User: How does a helical minibinder hold a site that mixes greasy helical surface with charged side chains and loops? The target is an antitoxin from Alphaproteobacteria, possibly just one domain of it.

Target sequence: MNAISVTELRKNLAAAIDRVTADHDYTIITREGGKPAAVLMSLEDFASWQETEYLLRSPANAERLRKAVAELDAGKGQARDLIE

Starting binder: SNYVKSQVKFLLGLLQVILEDVLRLLKEHEDESEEIRNLLEEAKEFYREYQRMVRYFLKNEEDEKILEEILKKLRKFRYELFKLVRRVRKAFQ

This is the structural model for those sequences.
């Protein structure tokens, strides 16, 4: 995860935007004096976050996600054949 | 760090949930149109790539550099999969 200051962002704004849109990698924007940081992300990744949020509002989907993560923790991910 | 690994697991779990639903729906209706059969073949390719990413994660889950690479690939994969989901939804409208 990349972090840059406001000063660095101001110098390199176009390149910072190109990076987050090309790499699907977020950039943290830091500020002096302990001020709250911000995140720069592509519009595409933001839309994907919104879709993910709506999907997980379903308790059934949230449970399926929890179960899938538990299988990965046990080293069993993709043990089940869904279609073939 | 544990943050990257947690985000990778979250995305892999999310992709599994989405792919299960998409594949089940398309398979159930595959005889209804050539469009649905084509979408099913695309979804199967997504699923095969998903399976490769799971295996790659499980083999390398303690390598932070590889996990960062996987995380970026999974974010791109999620975006592309949601594009497929929108096309699937349109085919059933």
């Amino acid at each position: 995860m990349n972090a840059i200051s406001v000063t660095e962002l101001r110098k390199n704004l176009a390149a910072a935007i190109d990076r987050v849109t090309a790499d699907h990698d977020y950039t943290i924007i830091t500020r002096e004096g302990g001020k709250p940081a911000a995140v720069l992300m592509s519009l595409e990744d933001f839309a994907s976050w919104q879709e993910t949020e709506y999907l997980l509002r379903s308790p059934a989907n949230a449970e399926r996600l929890r179960k899938a993560v538990a299988e990965l923790d046990a080293g069993k991910g993709q043990a089940r054949d869904l279609i073939e | 760090s544990n943050y990257v690994k947690s985000q990778v697991k979250f995305l892999l779990g999310l992709l599994q949930v989405i792919l299960e639903d998409v594949l089940r729906l398309l398979k159930e209706h595959e005889d209804e149109s050539e469009e649905i059969r084509n979408l099913l073949e695309e979804a199967k390719e997504f699923y095969r790539e998903y399976q490769r990413m799971v295996r790659y994660f499980l083999k390398n889950e303690e390598d932070e550099k590889i996990l960062e690479e996987i995380l970026k690939k999974l974010r791109k994969f999620r975006y592309e999969l949601f594009k497929l989901v929108r096309r699937v939804r349109k085919a059933f409208q």

Model: It has to cover nonpolar surface while leaving charged groups with partners or water. Initially, binder helix 1 lies along the target's Leu55, Arg64, Leu65 and Leu72, helix 2 meets the loop from Gly75 to Ile83, and helix 3 faces Asp25, Glu44 and Glu51. All structures and outcomes here are computed, so each verdict reflects a modelled interface rather than a measurement. Each trial makes substitutions in the template, the best binder so far, and is compared with it.

User: What happens with Gln7 to Leu, Glu20 to Arg and Leu23 to Val?

Model: This trial is predicted to be very harmful. Binder Glu20 forms a salt bridge with target Arg64, and arginine replaces that attraction with neighbouring positive charges, a plausible cause. Val23 also shifts from target Ile83 to Leu82, while position 7 makes no steady contact either way.

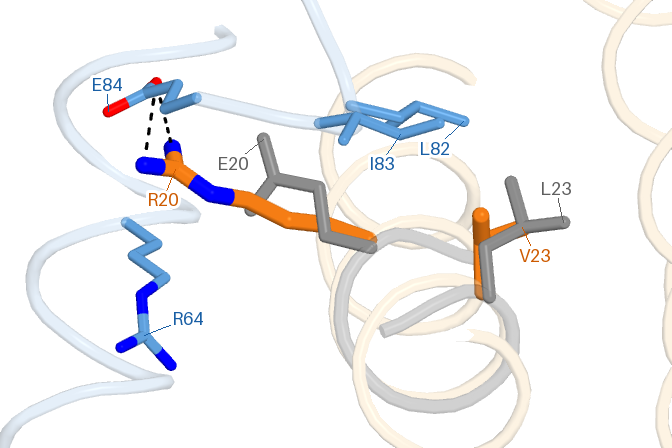
Binder Glu20 to Arg and Leu23 to Val near target Arg64, Leu82 and Ile83, with old side chains gray, new ones orange and target residues blue. The close-ups each come from a single predicted structure, whose polar contacts are dashed; only those that persist from model to model count as bonds in the text.

User: And Val8 to Ile, Val17 to Ile and Leu23 to Tyr?

Model: The prediction is harmful. Ile17 reaches target Leu55 and Leu65, Tyr23 hydrogen-bonds to the backbone of target Leu82, and position 8 stays off the interface. However, binder Ile18 leaves target Leu55, and binder Lys72 loses its salt bridge to target Asp25. Added contacts need not improve an interface.

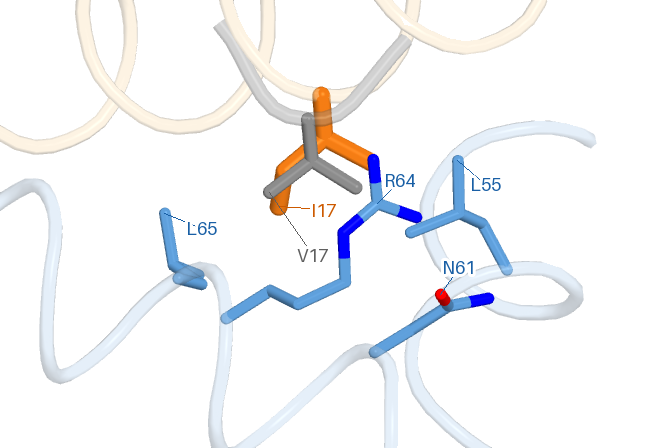
Binder Val17 to Ile beside target Leu55, Arg64 and Leu65.

User: What about Lys5 to Ile, Leu19 to Phe and Leu58 to Met?

Model: These are predicted to be helpful, and all three enter the template. Met58 keeps the contact with target Gly75 and adds Gly77; a flexible side chain may settle well against the backbone that glycines leave exposed. Phe19 grazes target Leu82, Ile5 has no steady partner, and binder Gln51 gains a hydrogen bond to target Arg80's backbone. No single substitution can take the credit.

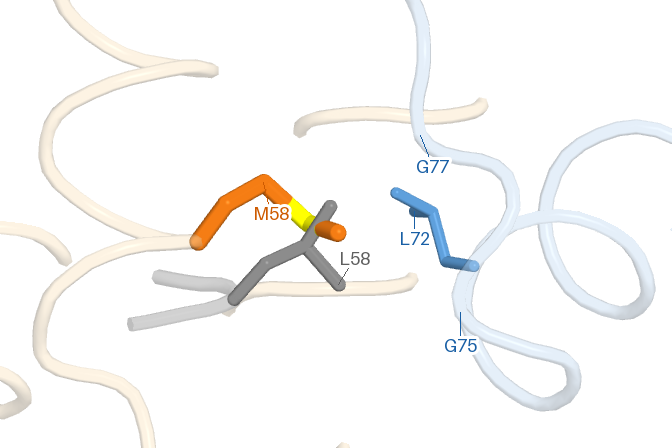
Binder Leu58 to Met beside target Leu72, Gly75 and Gly77.

User: How do Glu20 to Val and Phe57 to Trp fare?

Model: The pair is predicted to be harmful. Trp57 finds a new contact with target Leu72, and Val20 still touches target Leu82, but the salt bridge to target Arg64 disappears. The extra nonpolar contact may not repay the lost charge pairing.

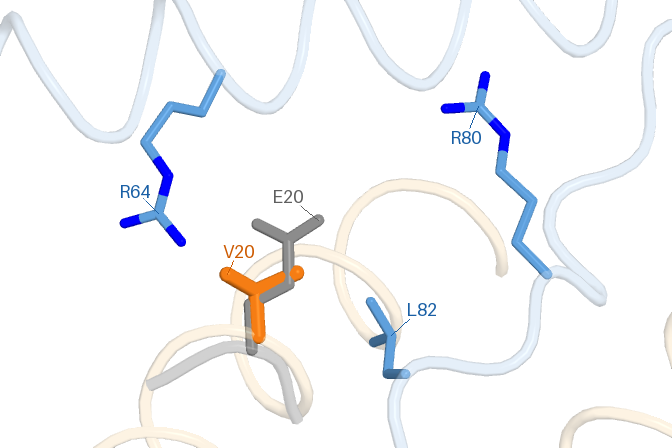
Binder Glu20 to Val near target Arg64, Arg80 and Leu82.

User: Suppose Arg48 goes to Trp, Arg75 to Lys and Phe82 to Tyr?

Model: That is predicted to be harmful too. Lys75 preserves the salt bridge to target Asp25 but gives up arginine's contacts with target His24 and Tyr26, including a backbone hydrogen bond. Arginine's flat, donor-rich tip may supply more than charge here. Trp48 also loses target Ile83, while Tyr82 remains against target Ser48 and Glu51.

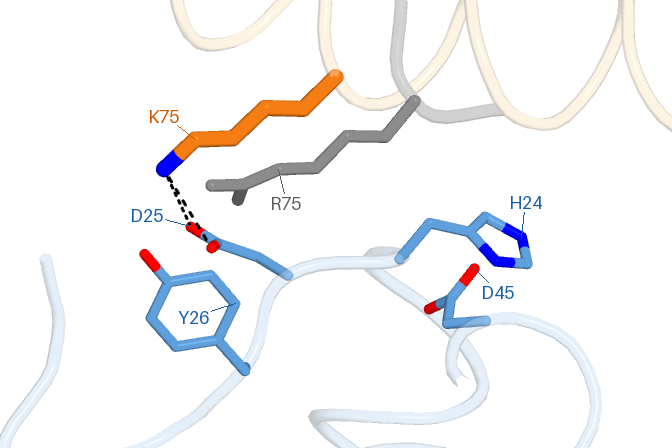
Binder Arg75 to Lys beside target His24, Asp25 and Tyr26.

User: What do Leu14 to Ala and Arg78 to Tyr do?

Model: They are predicted to be strongly harmful. Binder Leu14 rests against target Thr52 and Leu55, whereas alanine only brushes Leu55 and Leu65, probably leaving the space underfilled. Tyr78 touches target Ser48 and Glu51 but lacks arginine's hydrogen bond to Thr52. Either loss could matter.

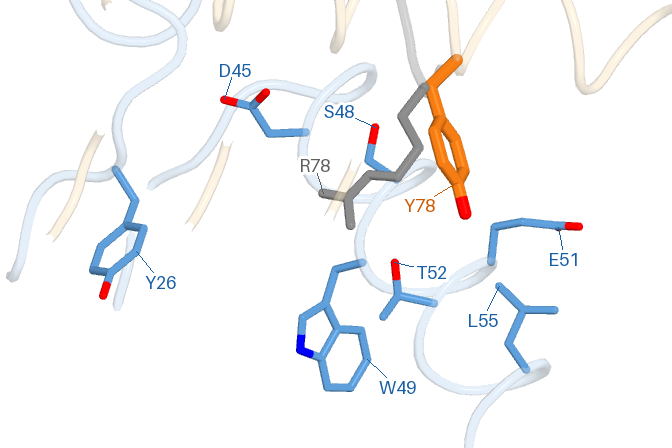
Binder Arg78 to Tyr near target Ser48, Glu51 and Thr52.

User: And Glu20 to Asp, Leu23 to Met and Gln51 to Leu?

Model: These are predicted to be harmless, with no real gain, so the template stays. Asp20 trades the salt bridge with target Arg64 for one with Arg80, suggesting that an acid here can use either arginine. Met23 retains target Leu82 but not Ile83. Leu51 exchanges the hydrogen bond to target Arg80's backbone for contact with Ala79.

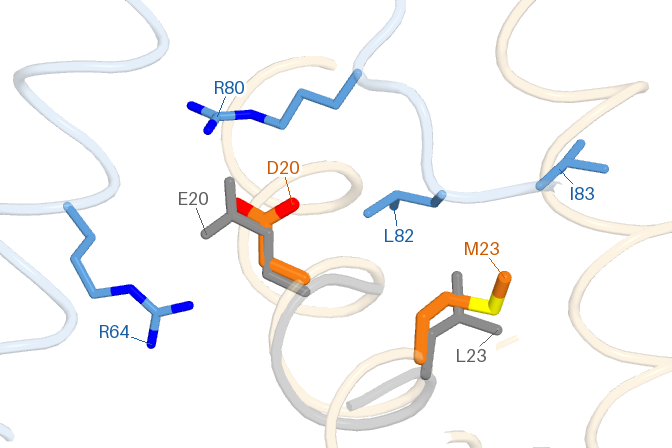
Binder Glu20 to Asp and Leu23 to Met near target Arg64, Arg80, Leu82 and Ile83.

User: What follows from Phe19 to Gln and Arg86 to Gln?

Model: A very harmful change is predicted. Neutral Gln86 cannot keep arginine's salt bridge with target Glu51, and Gln19 drops the light contact with target Leu82. Binder Phe10 and Leu14 also lose target Thr52 and Leu55, respectively, so the cost may extend beyond the substituted positions.

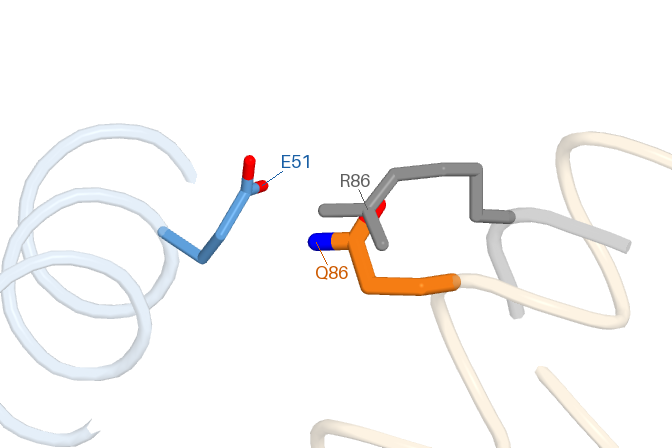
Binder Arg86 to Gln beside target Glu51.

User: How about Gln16 to Asn with Phe82 to Tyr?

Model: This combination is predicted to be very harmful. The shorter Asn16 loses target Gln78 and only skims Ala68 and Ala79. Tyr82 adds target Ala47 to its contacts, yet binder Leu14 and Ile18 both leave target Leu55. The same loss accompanies the earlier Tyr82 trial, hinting that the hydroxyl alters how the binder sits.

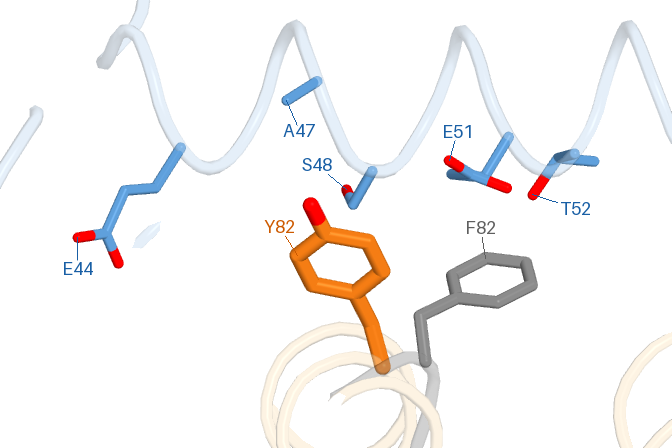
Binder Phe82 to Tyr beside target Ala47, Ser48 and Glu51.

User: What about Gly13 to Ser, Arg48 to Ile and Val54 to Leu?

Model: The set is predicted to be neutral and is not carried forward. Ser13 fits against target Ala68 and Val69, hydrogen-bonding to the latter's backbone, and Leu54 adds target Ala79. Meanwhile, Ile48 hardly reaches target Ile83, and binder Gln16 loses target Gln78. Gains and losses may cancel.

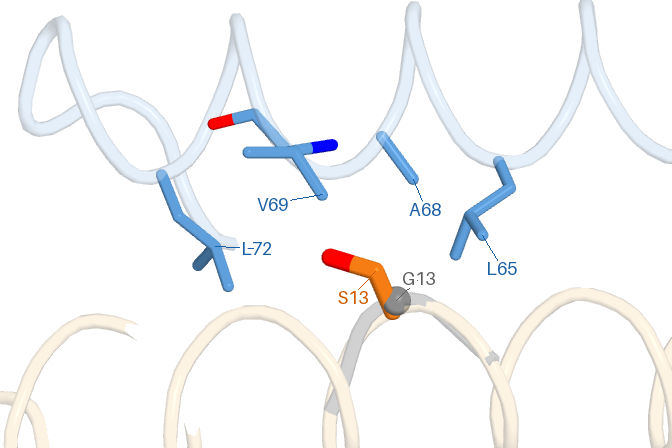
Binder Gly13 to Ser near target Leu65, Ala68, Val69 and Leu72.

User: And Phe19 to Tyr, Tyr47 to His and Arg75 to Asn?

Model: Together they are predicted to be severely harmful. His47 retains the hydrogen bond to target Arg80's backbone, but the smaller ring no longer covers target Leu82 and Ile83. Short, neutral Asn75 abandons target His24, Asp25 and Tyr26. Tyr19 grazes target Leu82 as phenylalanine does, making the other two likelier causes.

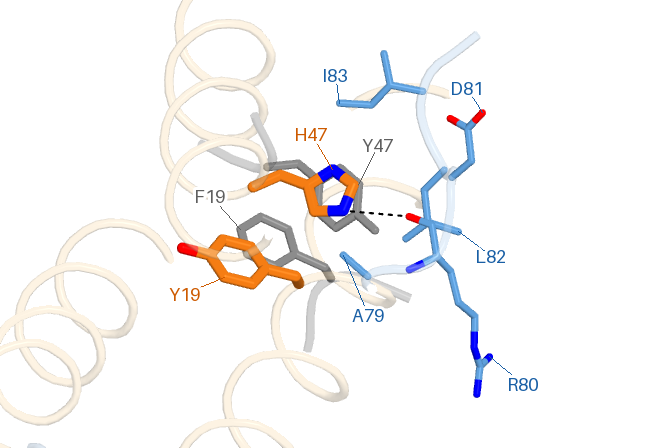
Binder Tyr47 to His and Phe19 to Tyr near target Arg80, Leu82 and Ile83.

User: What happens with Phe10 to Tyr, Val17 to Glu and Glu20 to Thr?

Model: They are predicted to be very harmful, and the binder's placement becomes too uncertain to describe new contacts. In the template, Phe10 nestles against target Thr52, Leu56 and Leu65, while Val17 and Glu20 engage target Arg64. Adding polar groups at nonpolar contacts while removing the acid at 20 could explain this, though only tentatively.

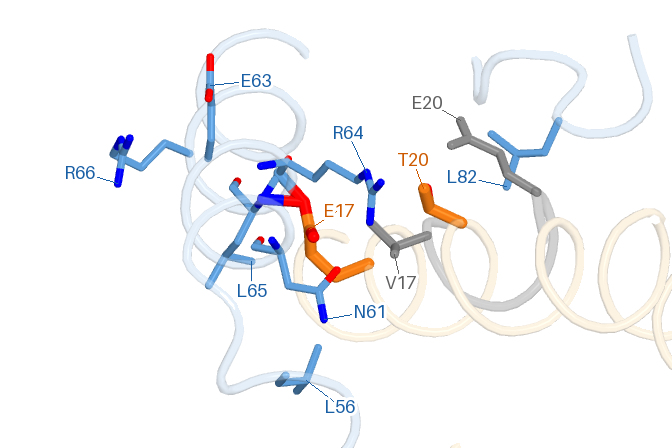
Binder Val17 to Glu and Glu20 to Thr near target Arg64, Leu65 and Leu82.

User: How do Lys27 to His and Arg78 to Glu compare with the template?

Model: The predicted effect is harmful. His27 loses lysine's hydrogen bond to target Leu82's backbone and only brushes Ile83. Glu78 keeps both the contact with target Ser48 and the hydrogen bond to Thr52, so contacts reveal no loss there. Reversing the charge near target Asp45 might be unfavorable.

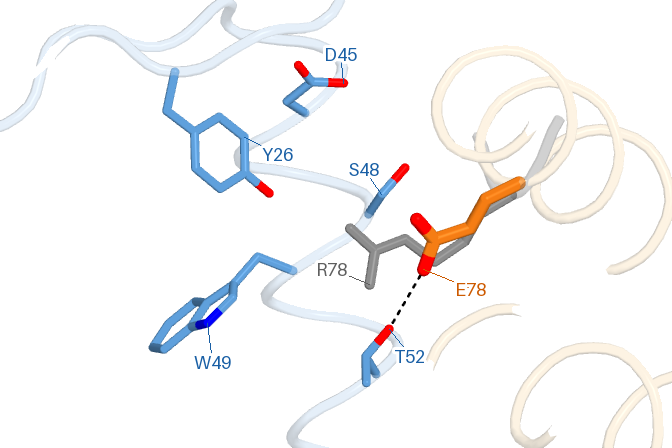
Binder Arg78 to Glu near target Asp45, Ser48 and Thr52.

User: And Phe82 to Ile with Arg89 to Lys?

Model: That pair is predicted to be strongly harmful. Ile82 touches target Ser48 but loses Glu51, and Lys89 gives up arginine's faint contact with that same glutamate. A branched side chain may cover this stretch of helix less well than a flat ring.

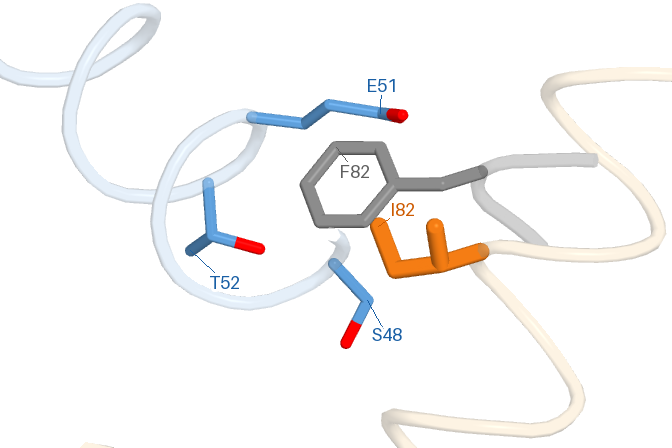
Binder Phe82 to Ile beside target Ser48, Glu51 and Thr52.

User: What about Val17 to Ala and Tyr50 to Phe?

Model: Though chemically modest, they are predicted to be very harmful. Ala17 still touches target Arg64, but the backbone hydrogen bond is gone, and Phe50 loses a slight contact with target Gln78. Binder Gln16, Gln51 and Leu14 shed contacts too. Valine's bulk may help position helix 1.

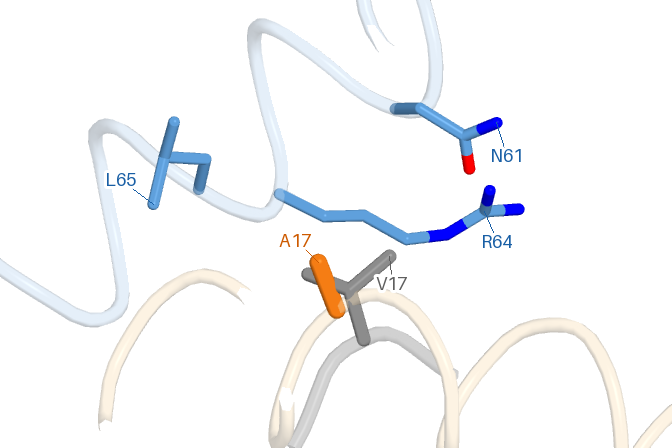
Binder Val17 to Ala near target Asn61, Arg64 and Leu65.

User: What do Leu14 to Val and Tyr79 to Ser do?

Model: They are predicted to be helpful, and both join the template. Val14 keeps target Thr52 and exchanges Leu55 for Leu65, which binder Val17 now touches too. Valine may allow a closer fit while filling space that alanine cannot. Ser79 hydrogen-bonds to target Glu44, although binder Glu80 now lies near that like charge.

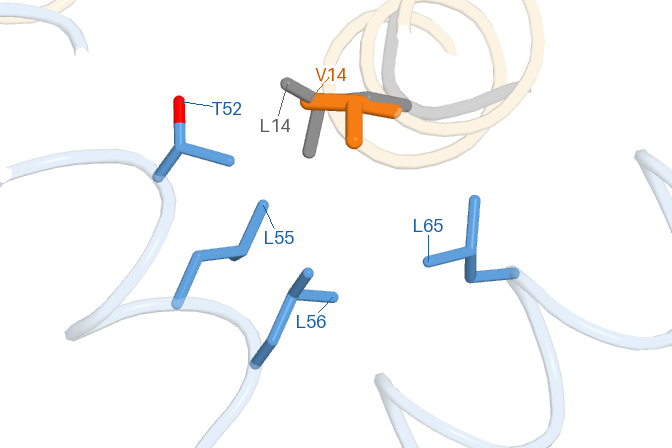
Binder Leu14 to Val among target Thr52, Leu55, Leu56 and Leu65.

User: And Val17 to Ile, Glu32 to Asp and Ser79 back to Tyr?

Model: This trial is predicted to be harmless, without improving the template. Ile17 makes valine's contacts with target Arg64 and Leu65, and position 32 stays off the interface. Tyr79 loses the hydrogen bond to target Glu44, and both binder Lys83's salt bridge and binder Glu80's repulsion with that residue vanish. This points to Val14 as the source of the preceding gain, though the accompanying substitutions prevent a clean test.

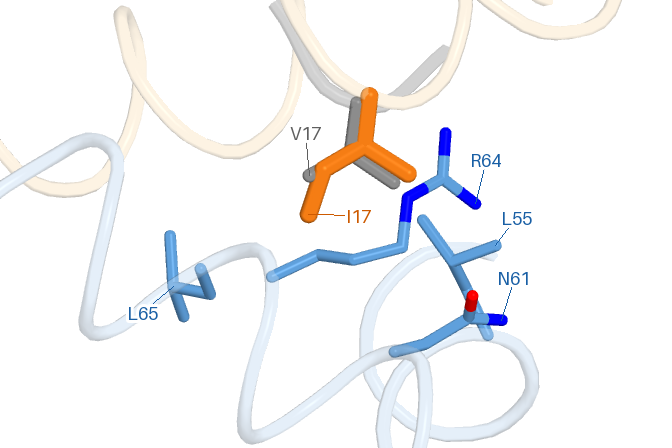
Binder Val17 to Ile near target Leu55, Arg64 and Leu65.

User: Which design is best overall?

Model: The template carrying Ile5, Val14, Phe19, Met58 and Ser79. It is predicted to be far better than the starting binder, and its interface is modelled with confidence.

Final binder: SNYVISQVKFLLGVLQVIFEDVLRLLKEHEDESEEIRNLLEEAKEFYREYQRMVRYFMKNEEDEKILEEILKKLRKFRSELFKLVRRVRKAFQ

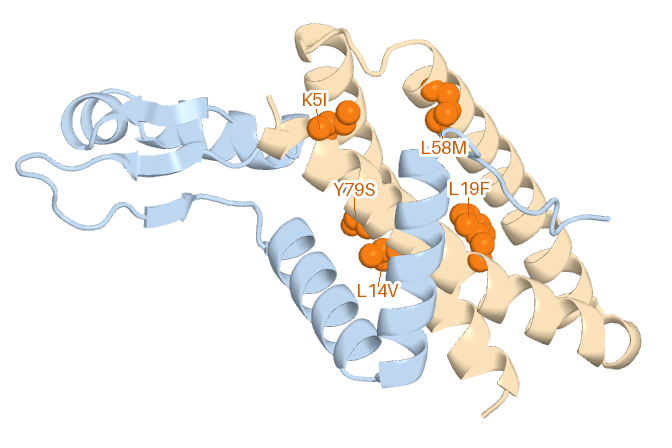
The whole final complex, with the target pale blue, the binder pale orange and side chains that differ from the start as orange spheres.

User: So what does this target want from a binder?

Model: The predictions favor a nonpolar face on binder helix 1, with Phe10, Val14, valine or isoleucine at 17, and Ile18 covering the target's Thr52, Leu55, Leu56 and Leu65. Beside it, they favor an acid at binder position 20 to pair with target Arg64 or Arg80.

On binder helix 2, they favor Tyr47 against target Leu82 and Ile83, with Met58 at the glycine-containing loop. On helix 3, they favor Arg75 at target His24, Asp25 and Tyr26, Arg78 and Phe82 over target Ser48, and arginines facing target Glu51. Binder position 79 appears to accept serine or tyrosine.

Since the substitutions all come in groups, individual preferences remain inferences. The predictions argue against alanine at binder positions 14 and 17, added polarity at 10 and 17, losing the acid at 20, shrinking Tyr47, and replacing Arg75, Arg78, Phe82 or Arg86 with the side chains tried here.